# Substitutions in a minibinder against an NADH:ubiquinone oxidoreductase 30kDa subunit domain

The target is the NADH:ubiquinone oxidoreductase 30kDa subunit domain-containing protein from Candidatus Bipolaricaulota.

Target sequence: MTADQVTRALTAAVPGLQPELRPRKVGVRSPVEVPELWVEVPREGLVPAVAALKAEGPLHISVISGRDVGEKIELLYHFAVGYGTPGGEVTVTLRVTVSKADPVLPSICGLLPGAETTEREKIEFLGVSFTGIPSTAHVFLPDDFPGHPWRKDDPETAKLVNRLVEWEGKDA

Starting minibinder, 82 residues: GRVRRKERRYRRRRDILIRLAREPDPDEYQYKFLEKSIVYLIRLGRKRAGLSSRLARLHDEFLESVYEVVPDEVYERIMRNV

Predicted starting complex, target first:
């Protein structure tokens, strides 16, 4: 599996994408640089892009990372295409942004069931909605934890993280 | 029963935090959440380690993983607050 093969699959599936090969530093104690195919994908292109990656070979998602970037929420979908094959794998990151006024993305669980937990994290941390997700229950925060602590327009909720021990003590 | 539920919740939270700590580009807001959540989970693991050998092992593994995935100054700050 090569970065050129994956680039062609992505651009065929979502015309106008401009995948870029970047070095990514991995590790803290003994960091190494690995190549990463980086591509910005519009919301409407997310499911087609993931389907195209899956069609190229075994597809693994490690995590969706995300952050509040002001008026928008940024999500980074971290994939390995060709995972566990002798031909090698390609590291792919899809960058998707959504407006805080309409923070809705399609779930990719229909293509990759293993994405559910990391999608649910972004619901509870950032208030993103994933259409078609099997469950929206919390995976990390207490069930009755208010708000979305990664939202920068909700700093009081972020401060409540200091009190998580008190919340869990009630479950003893 | 209840101990097994605590074991599953602890493992899930541990796995989430370690995955987040390995990913690039957390901003200050997210990083403060991550550090505080790691402190929280270390405290919870210490409080609950006596309930089962599995919880004690999960706690020990978490401490080792945190050391490996965060920079030295962050690790020192975390350990001062546990």
């Amino acid at each position: 599996m090569t970065a050129d093969q994956v680039t062609r699959a992505l651009t065929a599936a979502v015309p106008g994408l401009q995948p870029e090969l970047r070095p990514r530093k991995v590790g803290v104690r003994s960091p190494v640089e690995v190549p990463e195919l980086w591509v910005e994908v519009p919301r409407e292109g997310l499911v087609p892009a993931v389907a195209a990656l899956k069609a190229e070979g075994p597809l693994h998602i490690s995590v969706i990372s995300g952050r509040d970037v002001g008026e928008k929420i940024e999500l980074l979908y971290h994939f390995a295409v060709g995972y566990g094959t002798p031909g090698g794998e390609v590291t792919v990151t899809l960058r998707v942004t959504v407006s805080k006024a309409d923070p809705v993305l399609p779930s990719i669980c229909g293509l990759l069931p293993g994405a559910e937990t990391t999608e649910r994290e972004k619901i509870e941390f950032l208030g993103v909605s994933f259409t078609g997700i099997p469950s929206t229950a919390h995976v990390f925060l207490p069930d009755d934890f208010p708000g979305h602590p990664w939202r920068k327009d909700d700093p009081e909720t972020a401060k409540l993280v200091n009190r998580l021990v008190e919340w869990e003590g009630k479950d003893a | 029963g209840r101990v097994r539920r605590k074991e599953r919740r602890y493992r899930r939270r541990r796995d989430i935090l370690i995955r987040l700590a390995r990913e690039p580009d957390p901003d200050e807001y997210q990083y403060k959440f991550l550090e505080k959540s790691i402190v929280y989970l270390i405290r919870l693991g210490r409080k609950r380690a006596g309930l089962s050998s599995r919880l004690a092992r999960l706690h020990d593994e978490f401490l080792e993983s945190v050391y490996e995935v965060v920079p030295d100054e962050v690790y020192e700050r975390i350990m001062r607050n546990v």

All structures and outcomes described here are computational predictions, and none has been measured.

## Round 1: P26H+Y29I

P26H+Y29I is superior to the starting design by the score and becomes the baseline. In binder helix 2, Ile29 keeps the tyrosine's contacts with target Trp150 and Lys152 but loses Arg151. Binder loop position 26 has no consistent partner before or after. The gain may be indirect, since binder Leu20 now meets target Phe125 and binder Glu23 hydrogen-bonds to target Ser65.

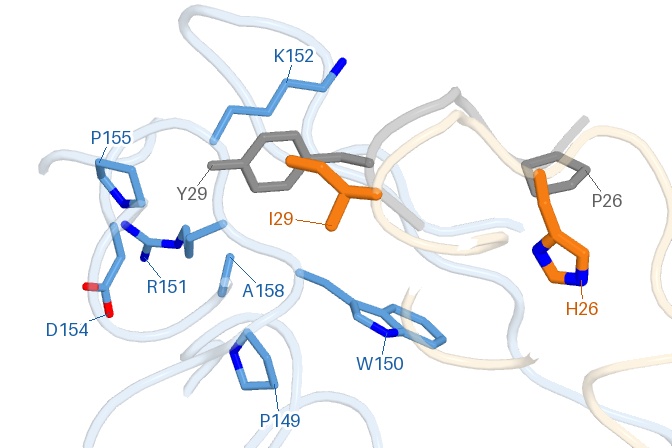
Y29I and P26H are shown with target Trp150, Arg151 and Lys152, with old side chains gray, new ones orange and target residues blue. Each close-up shows one of several predicted models, with close polar atoms joined by dashes; a bond that most other predictions lack is treated as absent in the text.

## Round 2: I16K+I29Y+S37A+Y40R

The score rates I16K+I29Y+S37A+Y40R superior, and all four substitutions enter the baseline. In binder helix 1, Lys16 keeps target Phe140 but trades the isoleucine's other packing for hydrogen bonds to the target backbone at Val139 and Ala172. In helix 2, Arg40 likewise exchanges packing for a bond to the backbone of target Asn162. Binder Ala37 loses target Phe140, while the restored Tyr29 retains Trp150 and Lys152.

Long, flexible donors plausibly suit these exposed backbone groups, but the binder also shifts position, and no single substitution can be credited.

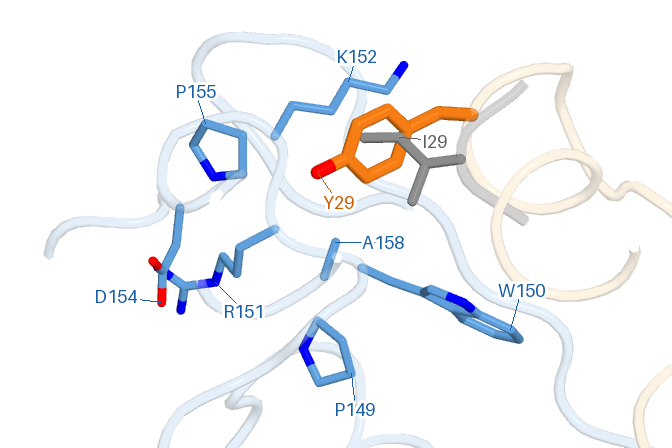
I29Y is shown beside target Trp150, Arg151 and Lys152.

## Round 3: R14F+P71S

R14F+P71S is inferior by the score and is dropped. Binder position 14, in helix 1, has no lasting target contact in either form, and loop position 71 only grazes target Val28 and Arg29. The contacts do not explain the decline.

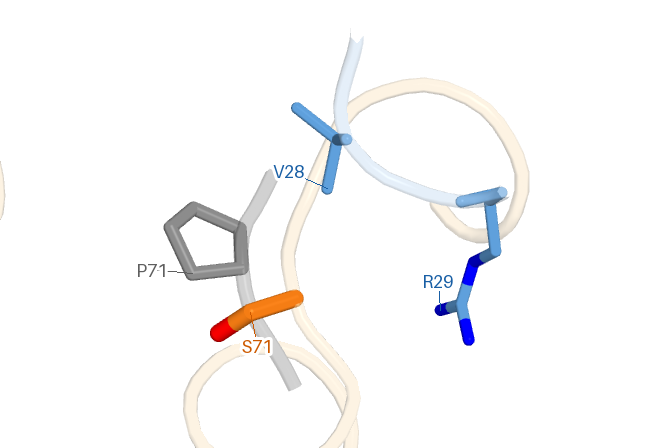
P71S is shown near target Val28 and Arg29.

## Round 4: P24W+Y29V+F33R+L44V

With P24W+Y29V+F33R+L44V, the design is far inferior by the score, so the baseline stands. The variant cannot be placed reliably on the target. In the baseline, binder Phe33 of helix 2 sits among target Phe125, Pro149, Trp150 and Val161, where burying a charged arginine would probably be costly. Binder Pro24, Tyr29 and Leu44 also touch the target, so the damage may be shared.

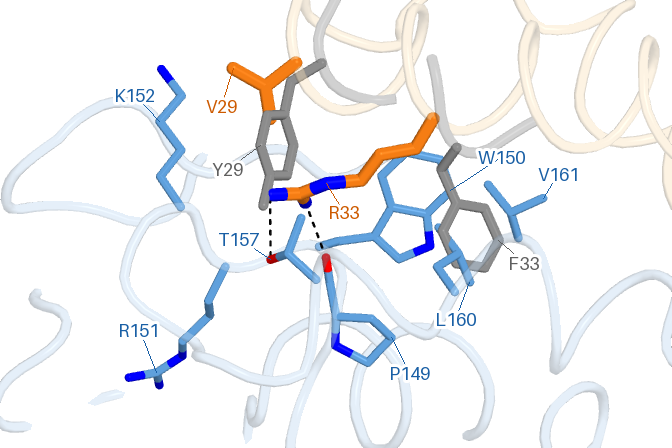
F33R and Y29V are drawn with target Pro149, Trp150, Lys152 and Val161.

## Round 5: Q30L+E68R

Q30L+E68R scores as far inferior and is discarded. Binder Gln30, in helix 2, hydrogen-bonds to the backbone of target Gly66 and rests against Arg67 and Trp150. Leucine lacks the amide and keeps only Trp150. Binder position 68, in helix 3, stays at the fringe, which makes the lost glutamine contacts the likelier cause.

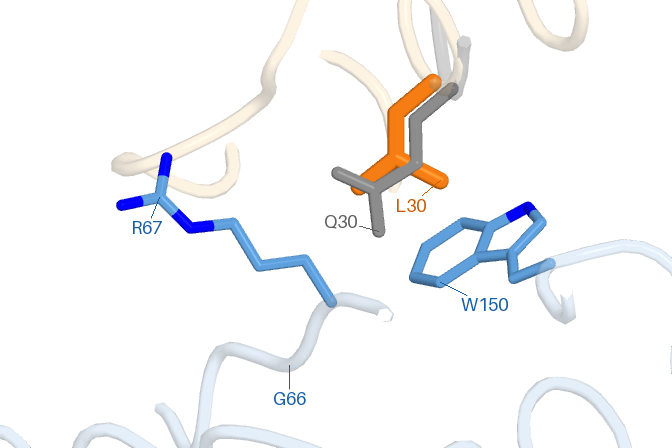
Q30L is shown with target Gly66, Arg67 and Trp150.

## Round 6: L17N+R19M+E23Q+L44M

By the score, L17N+R19M+E23Q+L44M is far inferior, and the baseline is kept. No dependable binding arrangement emerges. The substitutions remove the charges that pair binder Arg19 with target Glu121 and binder Glu23 with target Lys122. They also replace binder Leu17 and Leu44, which cover target Phe140 and Val165, respectively. Disturbing charge pairing and nonpolar packing together may account for the result.

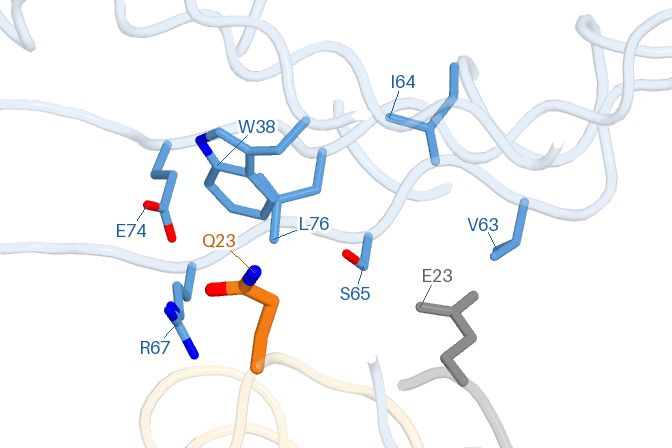
E23Q is overlaid on the baseline pose near target Val63, Ile64 and Ser65.

## Round 7: K16L+H26K+A37K+R40Y

K16L+H26K+A37K+R40Y proves inferior by the score and is not retained. Binder Leu16 and Tyr40 lie against the target but lack the backbone hydrogen bonds of lysine and arginine, and binder Lys26 loses the histidine's contact with target Trp150. Binder Lys37 adds a salt bridge to target Glu168 and packing against Phe140 and Leu164, which apparently does not compensate.

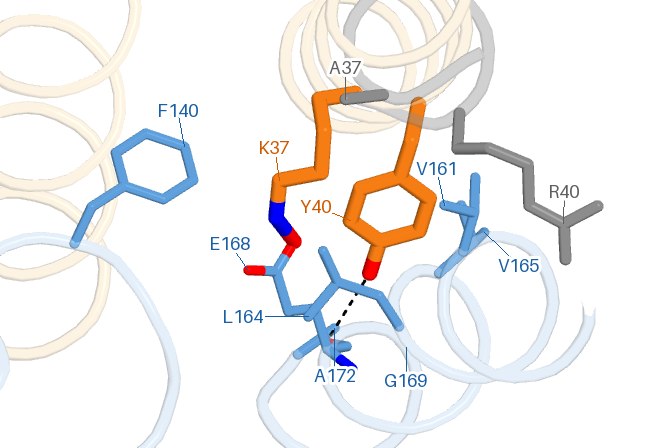
R40Y and A37K are shown with target Phe140, Leu164, Val165 and Glu168.

## Round 8: R9K+K16L+L17A+L41Q

The score finds R9K+K16L+L17A+L41Q inferior, leaving the baseline in place. Along binder helix 1, Lys9 loses the arginine's salt bridge to target Asp171, Leu16 again offers packing without hydrogen bonds, and Ala17 hardly reaches target Phe140. Binder position 41 is marginal to begin with, so the helix 1 losses probably matter more.

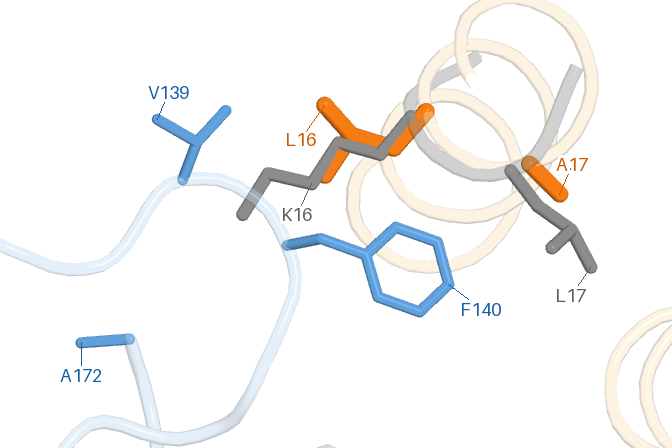
K16L and L17A are shown beside target Val139, Phe140 and Ala172.

## Round 9: Q30F+E35R+L44E+Y67R

Q30F+E35R+L44E+Y67R is far inferior by the score and is set aside. Like leucine, binder Phe30 touches target Trp150 but cannot bond to Gly66, again suggesting a need for a polar donor. Binder Glu44 gives up target Val165, and binder Arg67 replaces the tyrosine's contacts with target Arg29 by a close approach of positive charges. Either could add to the loss. Binder position 35 remains unengaged.

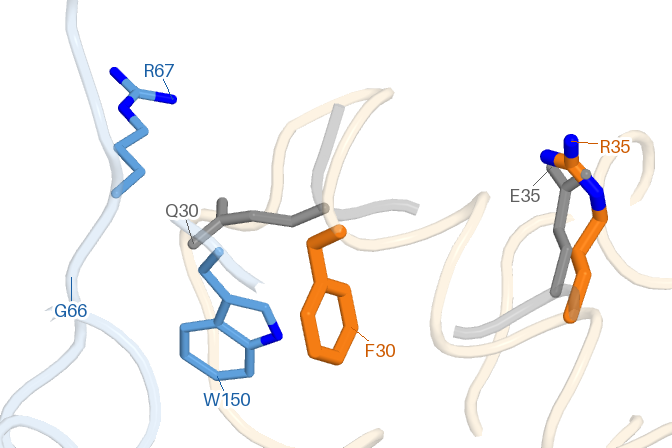
Q30F and E35R are drawn with target Gly66, Arg67 and Trp150.

## Round 10: R12F+R19Q+P24I+Y29F

R12F+R19Q+P24I+Y29F comes out inferior by the score, and the baseline holds. Binder Phe12 gains target Val139, Phe29 adds target Arg151, and Ile24 meets target Trp150 in place of Val63 and His78. However, neutral Gln19 loses the salt bridge to target Glu121, and binder Lys16 loses its bond to Val139. The added nonpolar contact seems a poor exchange for these polar interactions.

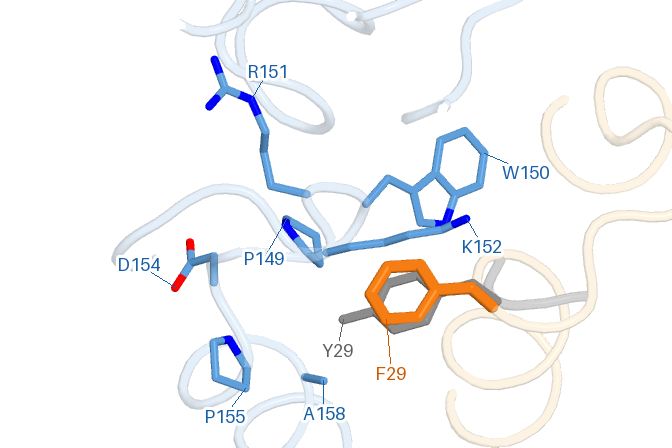
Y29F is shown with target Trp150, Arg151 and Lys152.

## Round 11: E23R+D25P+Y29D+P71S

On the score, E23R+D25P+Y29D+P71S is far inferior and goes no further. In the loop after binder helix 1, Asp25 hydrogen-bonds to target Ser65 and His78 and makes a backbone bond with target Arg67. Proline, with neither a carboxylate nor a backbone NH, keeps none of these. Binder Asp29 also disengages, and the binder moves, with Arg23 pairing with target Glu36 but approaching positively charged Arg24. Losing the loop's anchor is a plausible cause.

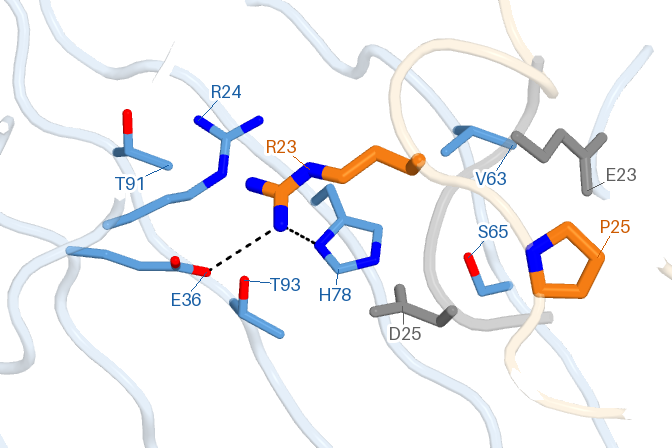
E23R and D25P are shown with target Arg24, Glu36, Ser65 and His78.

## Round 12: E23I+Y29D

E23I+Y29D is about level with the baseline by the score and is not adopted. Binder Ile23 rests on target Val63 and Ser65, shedding both the glutamate's attraction to Lys122 and its repulsion from Glu121. Binder Asp29 swaps aromatic packing for a salt bridge with target Lys152. These trades may balance, and they suggest that Y29D alone does not explain round 11.

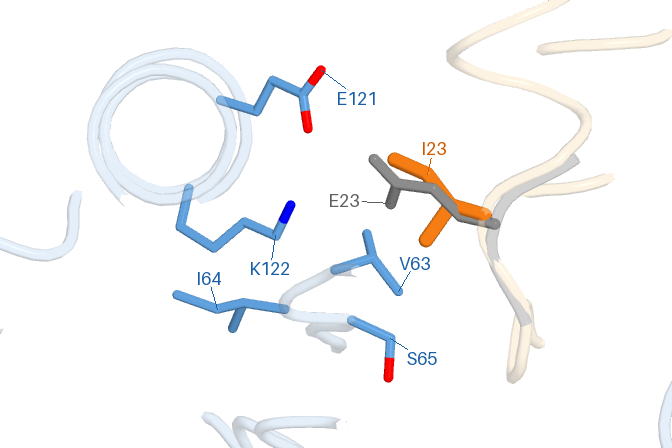
E23I is shown among target Val63, Ser65, Glu121 and Lys122.

## Round 13: F33L+Y67A

The score marks F33L+Y67A as inferior, so neither substitution is kept. Binder Leu33 touches target Trp150 and Ala158 but loses Phe125, Pro149 and Val161, suggesting that it underfills the pocket. In binder helix 3, Ala67 loses both packing and a backbone hydrogen bond with target Arg29. The two effects cannot be separated.

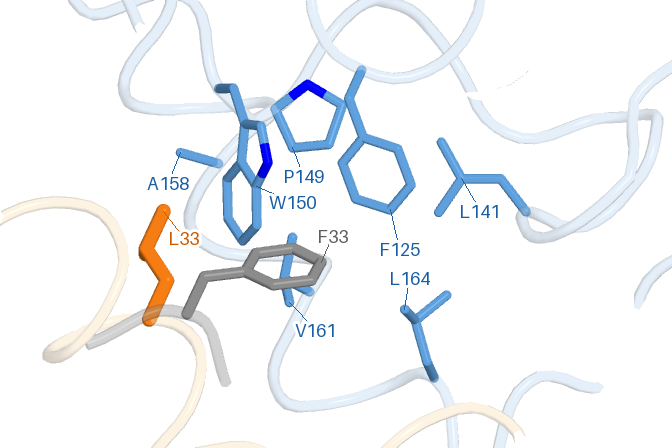
F33L is shown among target Phe125, Pro149, Trp150, Ala158 and Val161.

## Round 14: Y29W+V70I

Y29W+V70I leaves the score essentially unchanged, and the baseline stays. Binder Trp29 extends onto target Arg151, Pro155 and Ala158 and bonds to the Pro149 backbone. Binder Ile70 preserves the loop's backbone bond to target Arg29. A broader footprint at position 29 thus brings no evident benefit in this pairing.

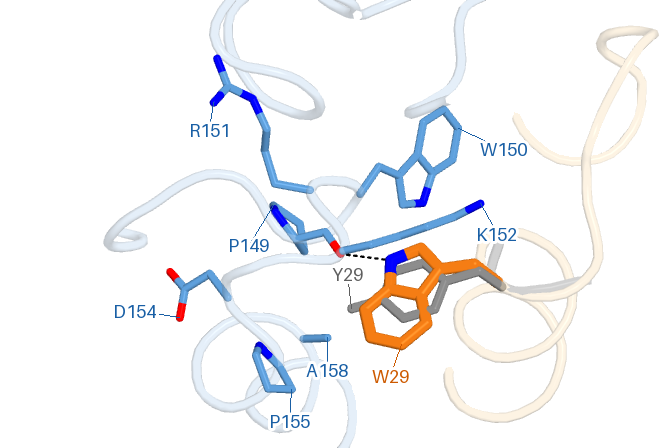
Y29W is drawn with target Pro149, Trp150, Arg151, Lys152, Pro155 and Ala158.

## Round 15: D25P+D27T+Q30L+F33Y

D25P+D27T+Q30L+F33Y is far inferior by the score and is rejected. Its placement is too uncertain to assign contacts. The binder loses the hydrogen-bonding groups of Asp25 and Gln30 and the charge that pairs Asp27 with target Lys152, while Tyr33 adds a hydroxyl to a ring that occupied a nonpolar pocket. The result agrees with rounds 5 and 11 without isolating a cause.

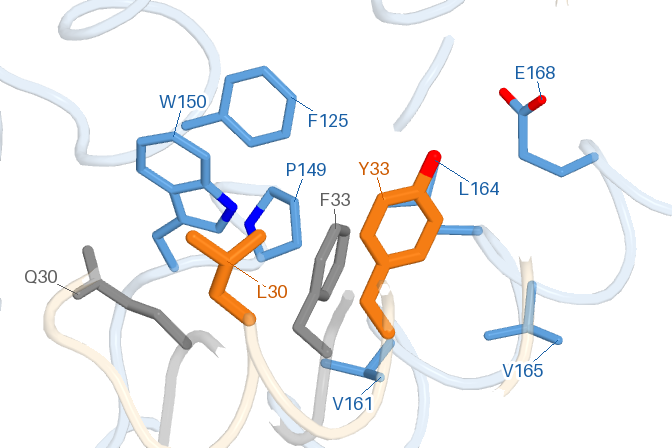
F33Y and Q30L are drawn with target Phe125, Pro149, Trp150 and Val161.

## Round 16: R13S+L44N

R13S+L44N gives an inferior score and is not carried forward. Binder Arg13 reaches from helix 1 to the backbone of target Leu164 and Val165 and forms a salt bridge with Asp171, whereas the short serine holds no contact. Binder Asn44 loses the leucine's packing against Val165. Both substitutions probably loosen the modelled hold on this part of the target.

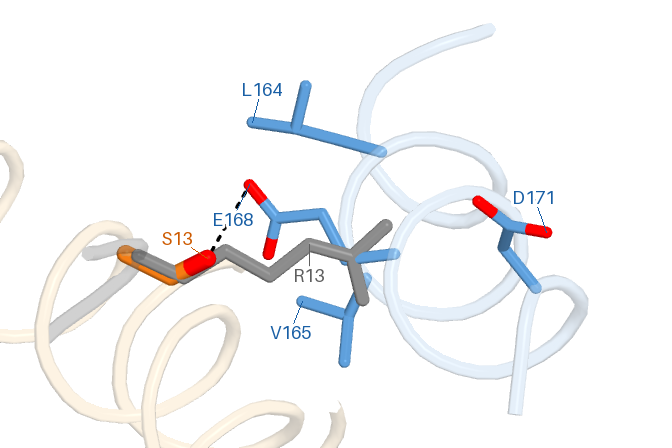
R13S is shown near target Leu164, Val165, Glu168 and Asp171.

## Round 17: H26M+D72Q

By the score, H26M+D72Q is inferior, and the baseline is retained. Binder Met26 touches target Trp150, as histidine does. In binder helix 4, Gln72 replaces the aspartate's salt bridge to target Arg29 with a hydrogen bond. The missing charge may contribute, although binder Arg13 also loses its contacts with target Val165.

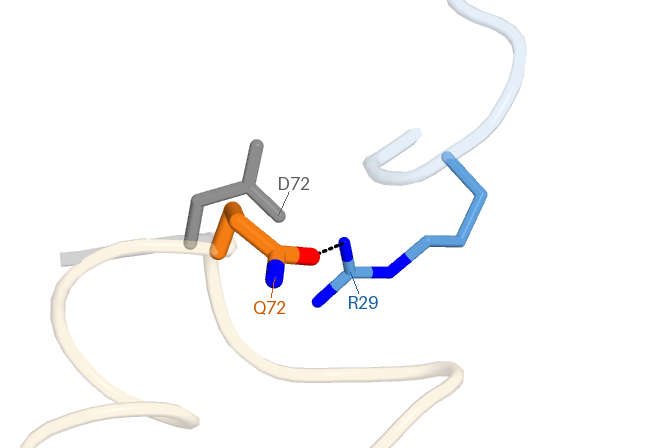
D72Q is shown beside target Arg29.

## The resulting design

The best design overall comes from round 2 and is far superior to the start by the score, with a confidently predicted interface. Its net substitutions are I16K+P26H+S37A+Y40R.

Final sequence: GRVRRKERRYRRRRDKLIRLAREPDHDEYQYKFLEKAIVRLIRLGRKRAGLSSRLARLHDEFLESVYEVVPDEVYERIMRNV

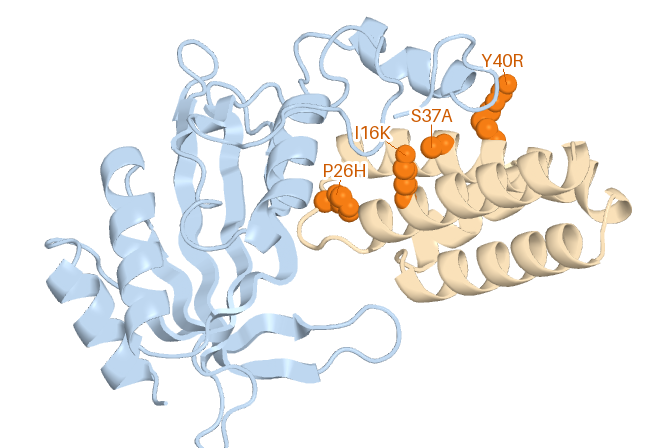
The whole final complex is shown with the target pale blue, the binder pale orange and side chains that differ from the start as orange spheres.

## What the target wants from a binder

Every round combines substitutions, so preferences at single positions are inferences. The predictions favor a nonpolar center, with binder Phe33 in the pocket of target Phe125, Pro149, Trp150 and Val161, and binder Leu17 and Leu20 covering target Phe140. Beside it, they favor polar anchors: binder Asp25 for target Ser65 and His78, and binder Gln30 for the target Gly66 backbone.

Around this center, they favor long, basic side chains at binder positions 13, 16 and 40 that bond to the target backbone, and a leucine at 44 against target Val165. Binder Arg19 complements target Glu121, while binder Tyr67 and Asp72 engage target Arg29. Binder positions 23 and 29 appear more tolerant.

The predictions disfavor designs with a charged or smaller residue at binder position 33, a hydrophobic one at 30, proline at 25, or a positive charge facing target Arg29. Extra packing generally fails to make up for lost hydrogen bonds to the target backbone.